Changing a minibinder against a Methylobacterium PAS domain protein

The target is a PAS domain S-box-containing protein from an unclassified Methylobacterium.

Target sequence: MDETPRDRPQATLETVRRDTDRILSEISGTGLIDPFAAAVRATRMPMIITDPRQRDNPIIFVNDAFCRLTGYDRGEIVGRNCRFLQGPETDKEDVARIRMAVAARQKIEIAIYNYRKDGTPFWNQLLLAPVKDATGEVAYFSASQYDVTADFAQLTRLKGENAVLAAKHAASTERLL

Starting binder sequence: STEEDLEEAVKIIVEVVDAEVKGETSKFSDEELEKMKQRLKELADKNPDEWIFDLAYIVFERLMKWIKKQ

A model of the two together, with the target as the first chain:
């Protein structure tokens, strides 16, 4: 059944493939930057590039680490806006802050609640920054992602422990009074 | 030249990513990483017409943060 052309993202697959090929060609076209493209693909740091000059700022490049983080294949990612990672418990205020940073062409670092393809939620520490072209205008956004779910779970345990300690302290103080 | 500057920027990124992939980033001190970042900034400032240098600087800045979080 399936999933060919009727689920196509707003940017056409041809347009997205062309922009991806252009970036990779520019990176690898001299032979001097082929190792750069290989490094970006090989790092364990999840990365994407988006093109804000196209309708809805689609993803035009992803590396393998991003595919592993999210559980989506590259063909399922390229051409889409990153919002497909959002879900029912994603904070709308965090989404608005990202949207405003992109509209203002400014960098942002923010933790946002995302969902893998299998539905598993995770906290994504997103670092998003504009990349400028020869005229000084923003040509692309580059983003990196770090799964901070374990860090947030640790913070929740520590806050719970602090609340328990505060309650025990208050109870001890009340007995003395 | 721009080509020499690009070769230098690429060498910096490749060296740090190679160490990152191998789990060997402790061979770089924080001072060495900061000097590499500053050098990439200088190369980007020297070549403002080439967006690849701006990208290389952004990637390296993120790699530094990534390495610290590991």
């Amino acid at each position: 059944m399936d999933e060919t052309p009727r689920d196509r993202p707003q940017a056409t697959l041809e347009t997205v493939r062309r922009d991806t090929d252009r970036i990779l060609s520019e990176i690898s076209g001299t032979g001097l930057i082929d190792p750069f493209a290989a490094a970006v693909r090989a790092t364990r740091m999840p990365m994407i590039i988006t093109d804000p000059r196209q309708r809805d700022n689609p993803i035009i490049f992803v590396n393998d680490a991003f595919c592993r983080l999210t559980g989506y294949d590259r063909g399922e990612i390229v051409g889409r806006n990153c919002r497909f990672l959002q879900g029912p418990e994603t904070d709308k205020e965090d989404v608005a802050r990202i949207r405003m940073a992109v509209a203002a062409r400014q960098k942002i670092e923010i933790a946002i609640y995302n969902y893998r393809k299998d539905g598993t939620p995770f906290w994504n520490q997103l670092l998003l920054a504009p990349v400028k072209d020869a005229t000084g205008e923003v040509a692309y956004f580059s983003a990196s992602q770090y799964d901070v779910t374990a860090d947030f779970a640790q913070l929740t345990r520590l806050k719970g422990e602090n609340a328990v300690l505060a309650a025990k302290h208050a109870a001890s103080t009340e007995r003395l009074l | 030249s721009t080509e020499e500057d690009l070769e230098e920027a690429v060498k910096i990124i490749v060296e740090v990513v190679d160490a990152e992939v191998k789990g060997e980033t402790s061979k770089f001190s924080d001072e060495e990483l900061e000097k590499m970042k500053q050098r990439l900034k200088e190369l980007a400032d020297k070549n403002p017409d080439e967006w690849i240098f701006d990208l290389a600087y952004i990637v390296f800045e993120r790699l530094m943060k990534w390495i610290k979080k590991q």

Nothing here is measured in a lab: the structures are predicted, and each effect is judged by a computed score.

Trial 1 makes Ile58→Phe, Leu63→Glu and Lys69→Pro in helix 3 of the starting binder, our initial baseline. Ile58 rests on target Ala129, Leu63 on target Met45, and Lys69 on target Tyr146, which its backbone also hydrogen bonds. Predicted binding is much weaker. Phe58 spreads across the target's sheet, Glu63 hydrogen bonds to target Thr43, and Pro69 has no lasting contact. Charge beside a methionine and proline in a helix are both plausible costs, but their effects cannot be separated here.

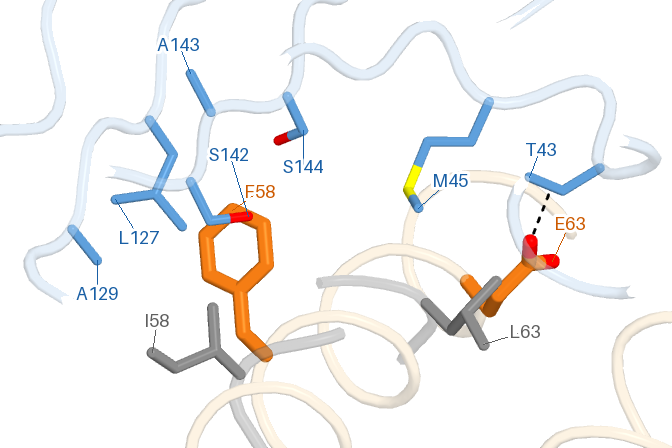
Ile58→Phe and Leu63→Glu near target Thr43, Met45 and Ala129, with old side chains gray, new ones orange and target residues blue. Each close-up shows one of several predicted models, with close polar atoms joined by dashes; the description keeps to bonds found in a majority of the models.

Trial 2 combines Glu20→Arg in helix 1 with Leu55→Glu and Ile58→Val in helix 3. Glu20 hydrogen bonds to target Thr43 and the backbone of target Arg44, Leu55 lies against target Phe36 and Val131, and Ile58 meets target Ala129. The modelled interaction gets far weaker. The binder has no reliable placement, so new contacts cannot be read. Putting a carboxylate on a nonpolar patch is one likely problem.

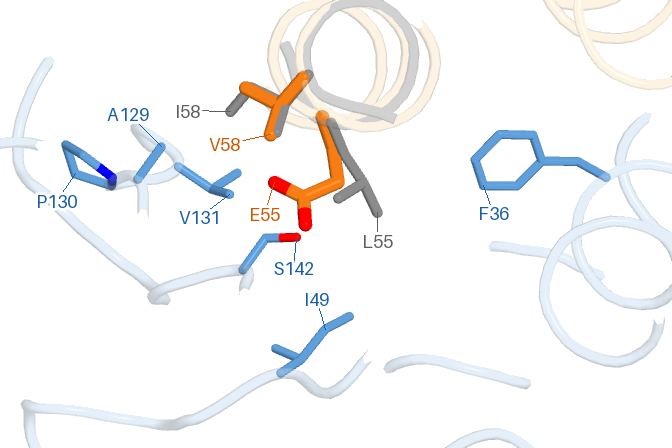
Leu55→Glu and Ile58→Val, overlaid on the baseline pose, with target Phe36, Ala129 and Val131.

Trial 3 is Val21→Asp in helix 1, where the valine's backbone hydrogen bonds to target Arg44. The variant is far inferior by the score. Asp21 only grazes target Ala42 and Arg44, and the bond is gone. Although aspartate could in principle pair with arginine, it is a poor helix former and may disturb the local backbone geometry.

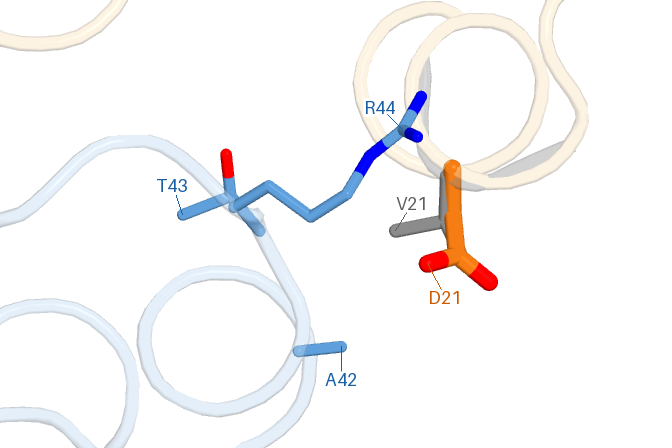
Val21→Asp beside target Ala42, Thr43 and Arg44.

Trial 4 makes Ile52→Ala in helix 3, at a residue touching target Ile27 and Phe36. Predicted binding is about the same, and the baseline stays. Ala52 just brushes target Ile33, which suggests that the isoleucine's packing is dispensable.

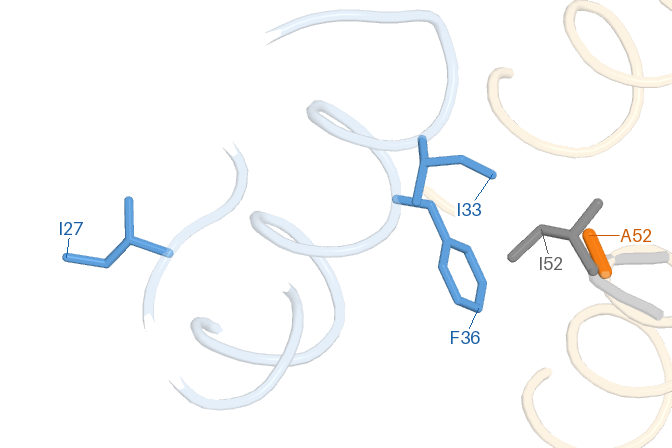
Ile52→Ala with target Ile27, Ile33 and Phe36.

Trial 5 tries Val17→Tyr in helix 1, where valine sits against target Ala39 and Thr43. The modelled interaction gets much weaker. Tyr17 keeps both partners and reaches target Met45. Binder Glu20 gains a salt bridge to target Arg44, while binder Val21 loses its backbone bond to that residue. The ring is probably too bulky for this close approach and shifts its neighbours, so extra contacts need not mean a better fit.

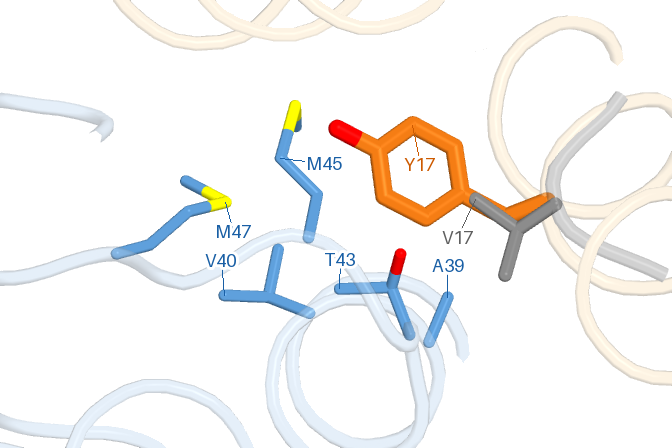
Val17→Tyr among target Ala39, Thr43 and Met45.

Trial 6 brings together Glu20→Ser, Leu63→Gln and Gln70→Leu. Glu20 bonds to target Thr43 and Arg44, Leu63 covers target Met45, and the terminal Gln70 skims target Tyr146. By the score, this design is far inferior. Its pose is too uncertain to assign contacts. Serine may be too short to replace the glutamate's bonds, and glutamine may suit methionine less than leucine does.

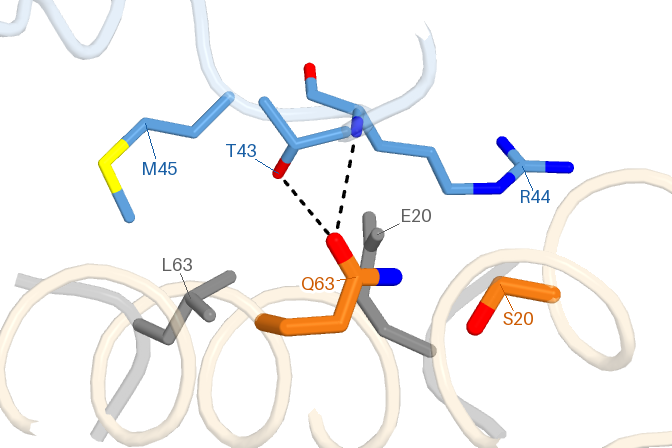
Glu20→Ser and Leu63→Gln with target Thr43, Arg44 and Met45.

Trial 7 makes Leu6→Phe and Glu20→Leu in helix 1, plus Ile52→Trp. On the target, Leu6 touches Ile33, Glu20 bonds to Thr43 and Arg44, and Ile52 meets Ile27 and Phe36. Predicted binding is far weaker, and no dependable pose is available to explain it. Leucine cannot make side-chain hydrogen bonds, though crowding by either new ring could also contribute.

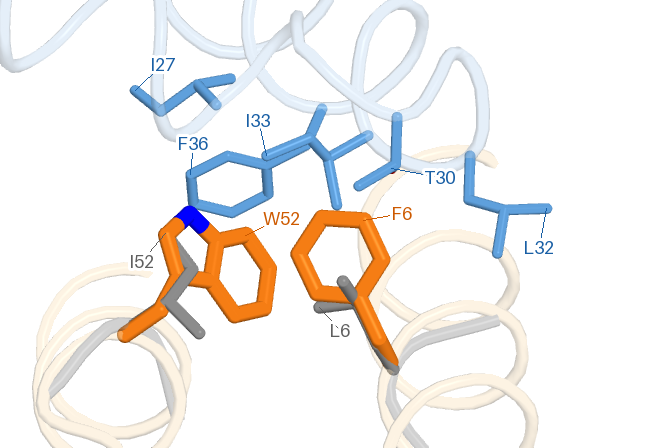
Ile52→Trp and Leu6→Phe, overlaid on the baseline pose, with target Ile27, Ile33 and Phe36.

Trial 8 is Lys69→Arg at the end of helix 3, where lysine leans on target Tyr146 and bonds to it through the backbone. Predicted binding is stronger, and this becomes the baseline. Arg69 still lies against the tyrosine and forms a salt bridge with target Asp151. Farther off, binder Leu6 picks up target Leu32 and binder Trp51 leaves target Ile23. Arginine's reach and flat charged group may fit this edge well, though that does not establish the salt bridge as the cause.

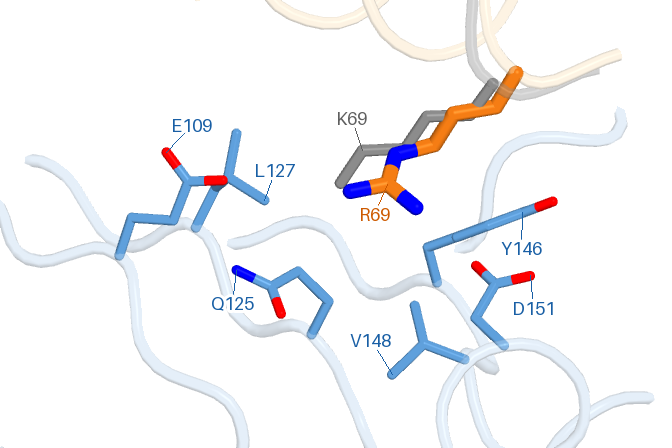
Lys69→Arg near target Glu109, Tyr146 and Asp151.

Trial 9 makes Glu3→Val near the start of helix 1, where glutamate touches target Leu32. The modelled interaction is essentially unchanged, and the change is not kept. Val3 hardly reaches that leucine, so this peripheral contact probably matters little.

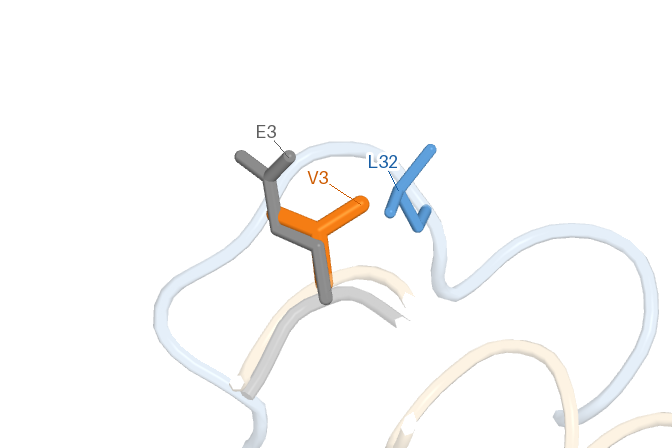
Glu3→Val beside target Leu32.

Trial 10 tries Arg69→Leu, replacing the residue that contacts target Tyr146 and Asp151. The two designs are about level by the score, and Arg69 stays. Leu69 keeps the tyrosine contact without any salt bridge. Packing on the ring may be what counts most here, or leucine's nonpolar surface may make up for the missing charge pair.

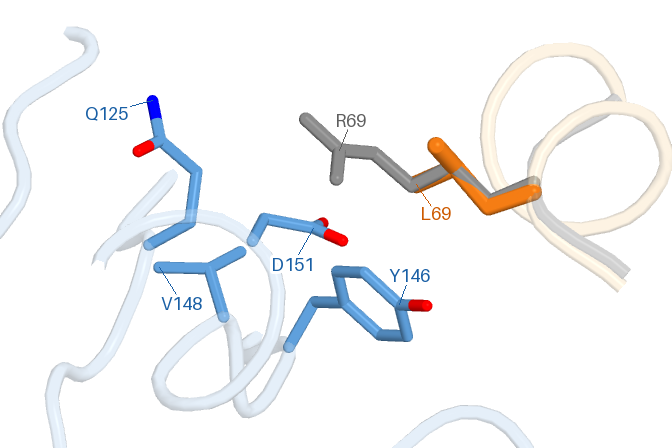
Arg69→Leu with target Tyr146, Val148 and Asp151.

Trial 11 combines Asp49→Glu, in the loop before helix 3, with Leu63→Glu and Arg69→Gln. Asp49 touches target Ala134, Leu63 target Met45, and Arg69 target Tyr146 and Asp151. The modelled interaction gets much weaker. Glu49 scarcely meets the alanine, Gln69 holds the tyrosine but has no salt bridge, and Glu63 again trades methionine packing for a bond to target Thr43. Leu63→Glu is shared with trial 1, making it a suspect, although neither trial isolates it.

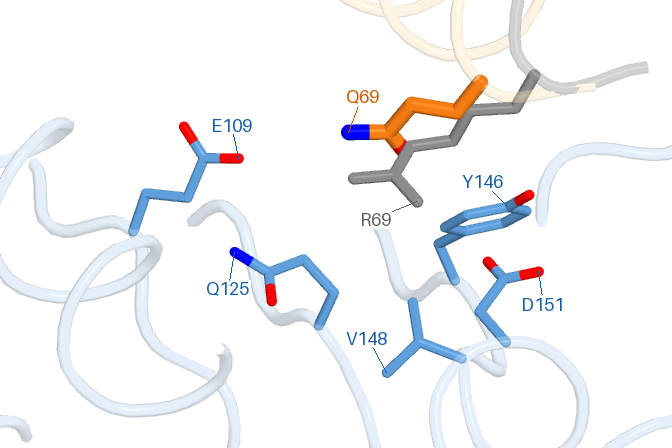
Arg69→Gln near target Glu109, Tyr146 and Asp151.

Trial 12 is Val10→Leu in helix 1, where valine nestles against target Pro35 and Phe36. Predicted binding is weaker. Leu10 keeps the phenylalanine but leaves the proline for target Leu32 and Ile33. The compact valine seems to match this spot better than a longer side chain of similar chemistry.

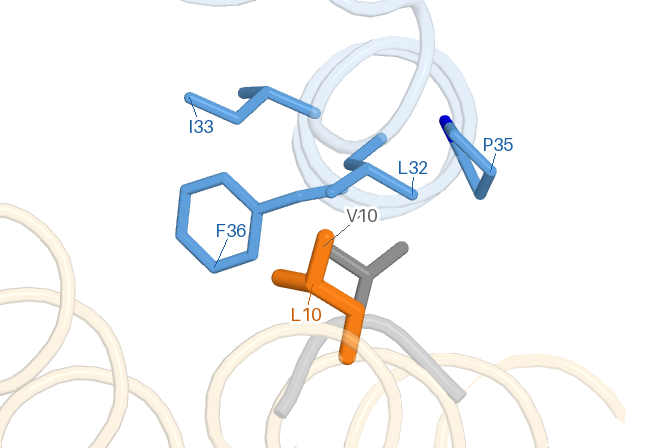
Val10→Leu among target Leu32, Ile33, Pro35 and Phe36.

Trial 13 makes Arg62→Gln and Trp66→Tyr in helix 3, along with Gln70→Glu. Arg62 lies on target Met45 and the sheet, hydrogen bonding to the backbones of target Leu127 and Ser142 and to the serine's side chain. Trp66 covers target Arg44, Met45, Pro46 and Tyr146, while Gln70 skims that tyrosine. The variant is superior by the score, and all three changes enter the baseline.

Gln62 preserves those hydrogen bonds, Tyr66 adds one to the backbone of target Arg44, and Glu70 has no consistent partner. Binder Glu61 also gains a salt bridge with target Lys107, and binder Leu55 reaches target Ile49. Glutamine may satisfy the sheet without the cost of burying a charge, while tyrosine offers both a ring and a hydroxyl. The credit belongs to the changes as a set.

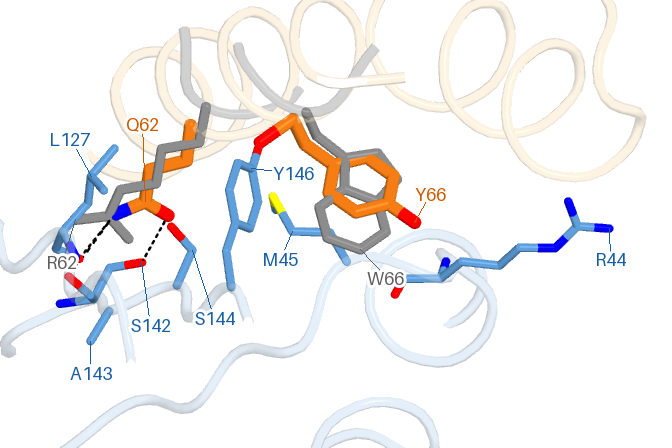
Arg62→Gln and Trp66→Tyr with target Arg44, Met45, Leu127, Ser142 and Tyr146.

Trial 14 tries Ile52→Met, whose isoleucine touches target Ile33 in the current baseline. Predicted binding hardly moves, so isoleucine stays. Met52 contacts target Phe36 instead. Together with the alanine result, this suggests a tolerant position.

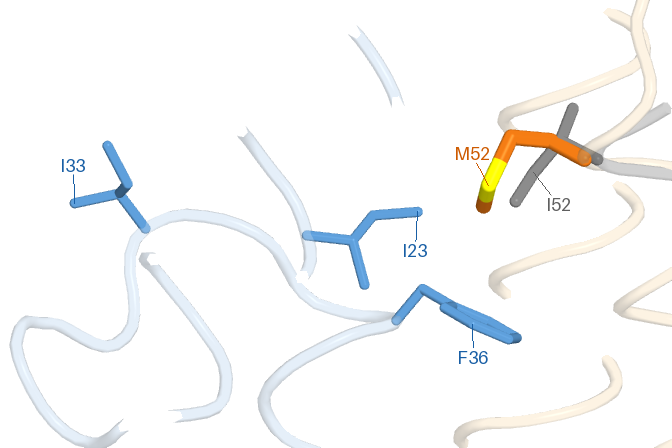
Ile52→Met near target Ile23, Ile33 and Phe36.

Trial 15 is Trp51→Ile, early in helix 3, where the indole spans target Ile27, Ser28, Val131, Ala139 and Tyr140. The modelled interaction stays about as strong, and the baseline is retained. Ile51 meets target Ile27, Asp133 and Tyr140. A smaller hydrophobic residue apparently suffices, despite the tryptophan's broad footprint.

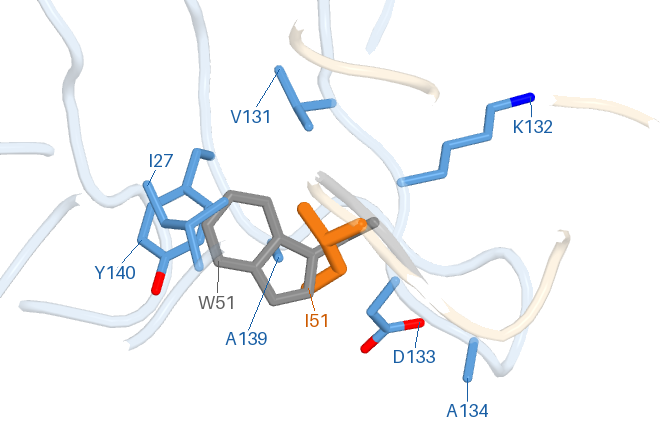
Trp51→Ile with target Ile27, Val131, Asp133 and Tyr140.

Trial 16 combines Val14→Thr and Val21→Glu in helix 1 with Gln62→Tyr. Val14 touches target Pro35, Val21 has its backbone bond to target Arg44, and Gln62 bonds to target Leu127 and Ser142. The result is inferior by the score. Thr14 keeps the proline contact, while Glu21 rests on target Ala42 without the backbone bond. Tyr62 bonds to the target backbone at Ala129 and Ser142, giving up Leu127. The loss at binder position 21 echoes trial 3, but any of these changes could contribute.

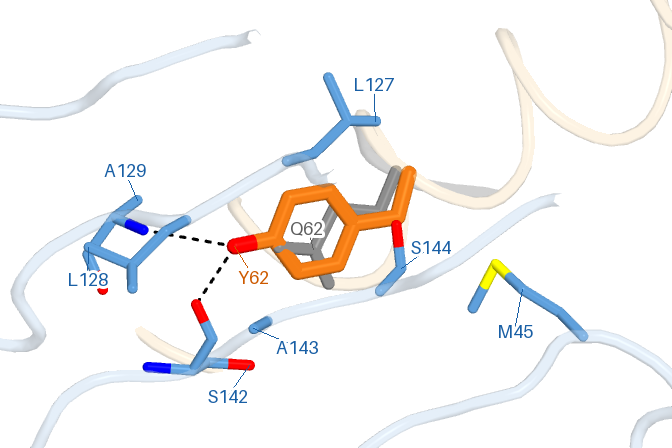
Gln62→Tyr against target Met45, Leu127, Ala129 and Ser142.

Trial 17 makes Val21→Thr, Leu55→Ile and Ile58→Leu. Val21 bonds to target Arg44, Leu55 sits among target Phe36, Ile49 and Val131, and Ile58 covers target Ala129 and Val131. Predicted binding is much weaker. Thr21 loses the backbone bond, Ile55 exchanges target Ile49 for Ile27, and Leu58 loses target Val131. The start of helix 1 also gives up contacts with target Leu32 and Ile33. Even at nearly constant size, altered branching and polarity may shift how both helices sit.

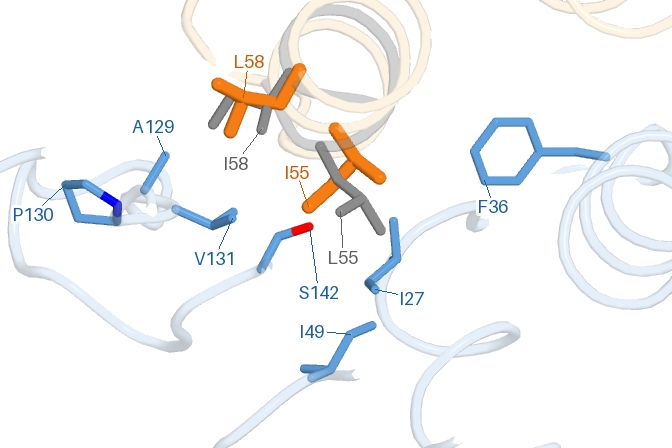
Leu55→Ile and Ile58→Leu among target Phe36, Ile49, Ala129 and Val131.

The best design by the score is the one from trial 13, carrying Arg62→Gln, Trp66→Tyr, Lys69→Arg and Gln70→Glu. Its predicted binding is stronger than the starting design's, and its interface is modelled with confidence.

Final binder sequence: STEEDLEEAVKIIVEVVDAEVKGETSKFSDEELEKMKQRLKELADKNPDEWIFDLAYIVFEQLMKYIKRE

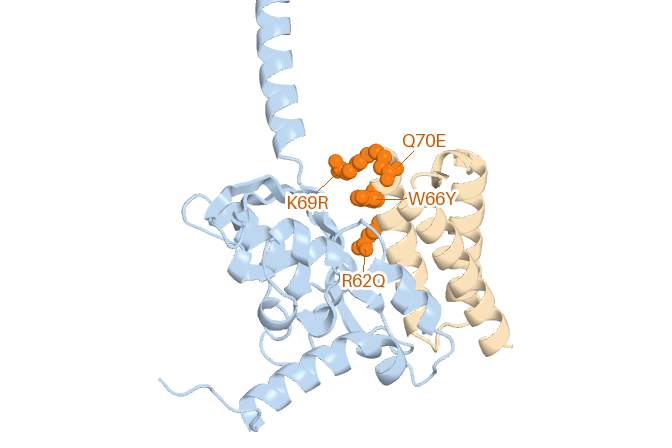
The whole final complex, with the target pale blue, the binder pale orange and side chains that differ from the start as orange spheres.

The predictions favor a binder that lays compact nonpolar side chains along the target's helix from Pro35 to Ala39. In binder helix 1, that means valines at 10 and 17, followed by Glu20 and Val21 to maintain hydrogen bonds with the target's Thr43 and Arg44 loop. In helix 3, Leu55 and Ile58 cover the patch around target Phe36, Ala129 and Val131, and Leu63 covers target Met45. The evidence for binder positions 20, 55, 58 and 63 comes only from combined changes.

Toward the end of helix 3, the favored combination has Gln62 bonding to the target's sheet and Tyr66 to the backbone of target Arg44, with binder Glu61 and Lys65 pairing with target Lys107 and Glu109. At binder position 69, arginine or leucine serves against target Tyr146. The arginine's partner in the final model is target Glu109, so the Asp151 bridge appears optional. Binder positions 3, 51 and 52 tolerate the single changes tried.

The predictions argue against extra bulk at binder positions 10 and 17 and against aspartate at 21. Less directly, they also disfavor other polar residues at 21, replacing Glu20, and putting polar or charged side chains at 55 and 63.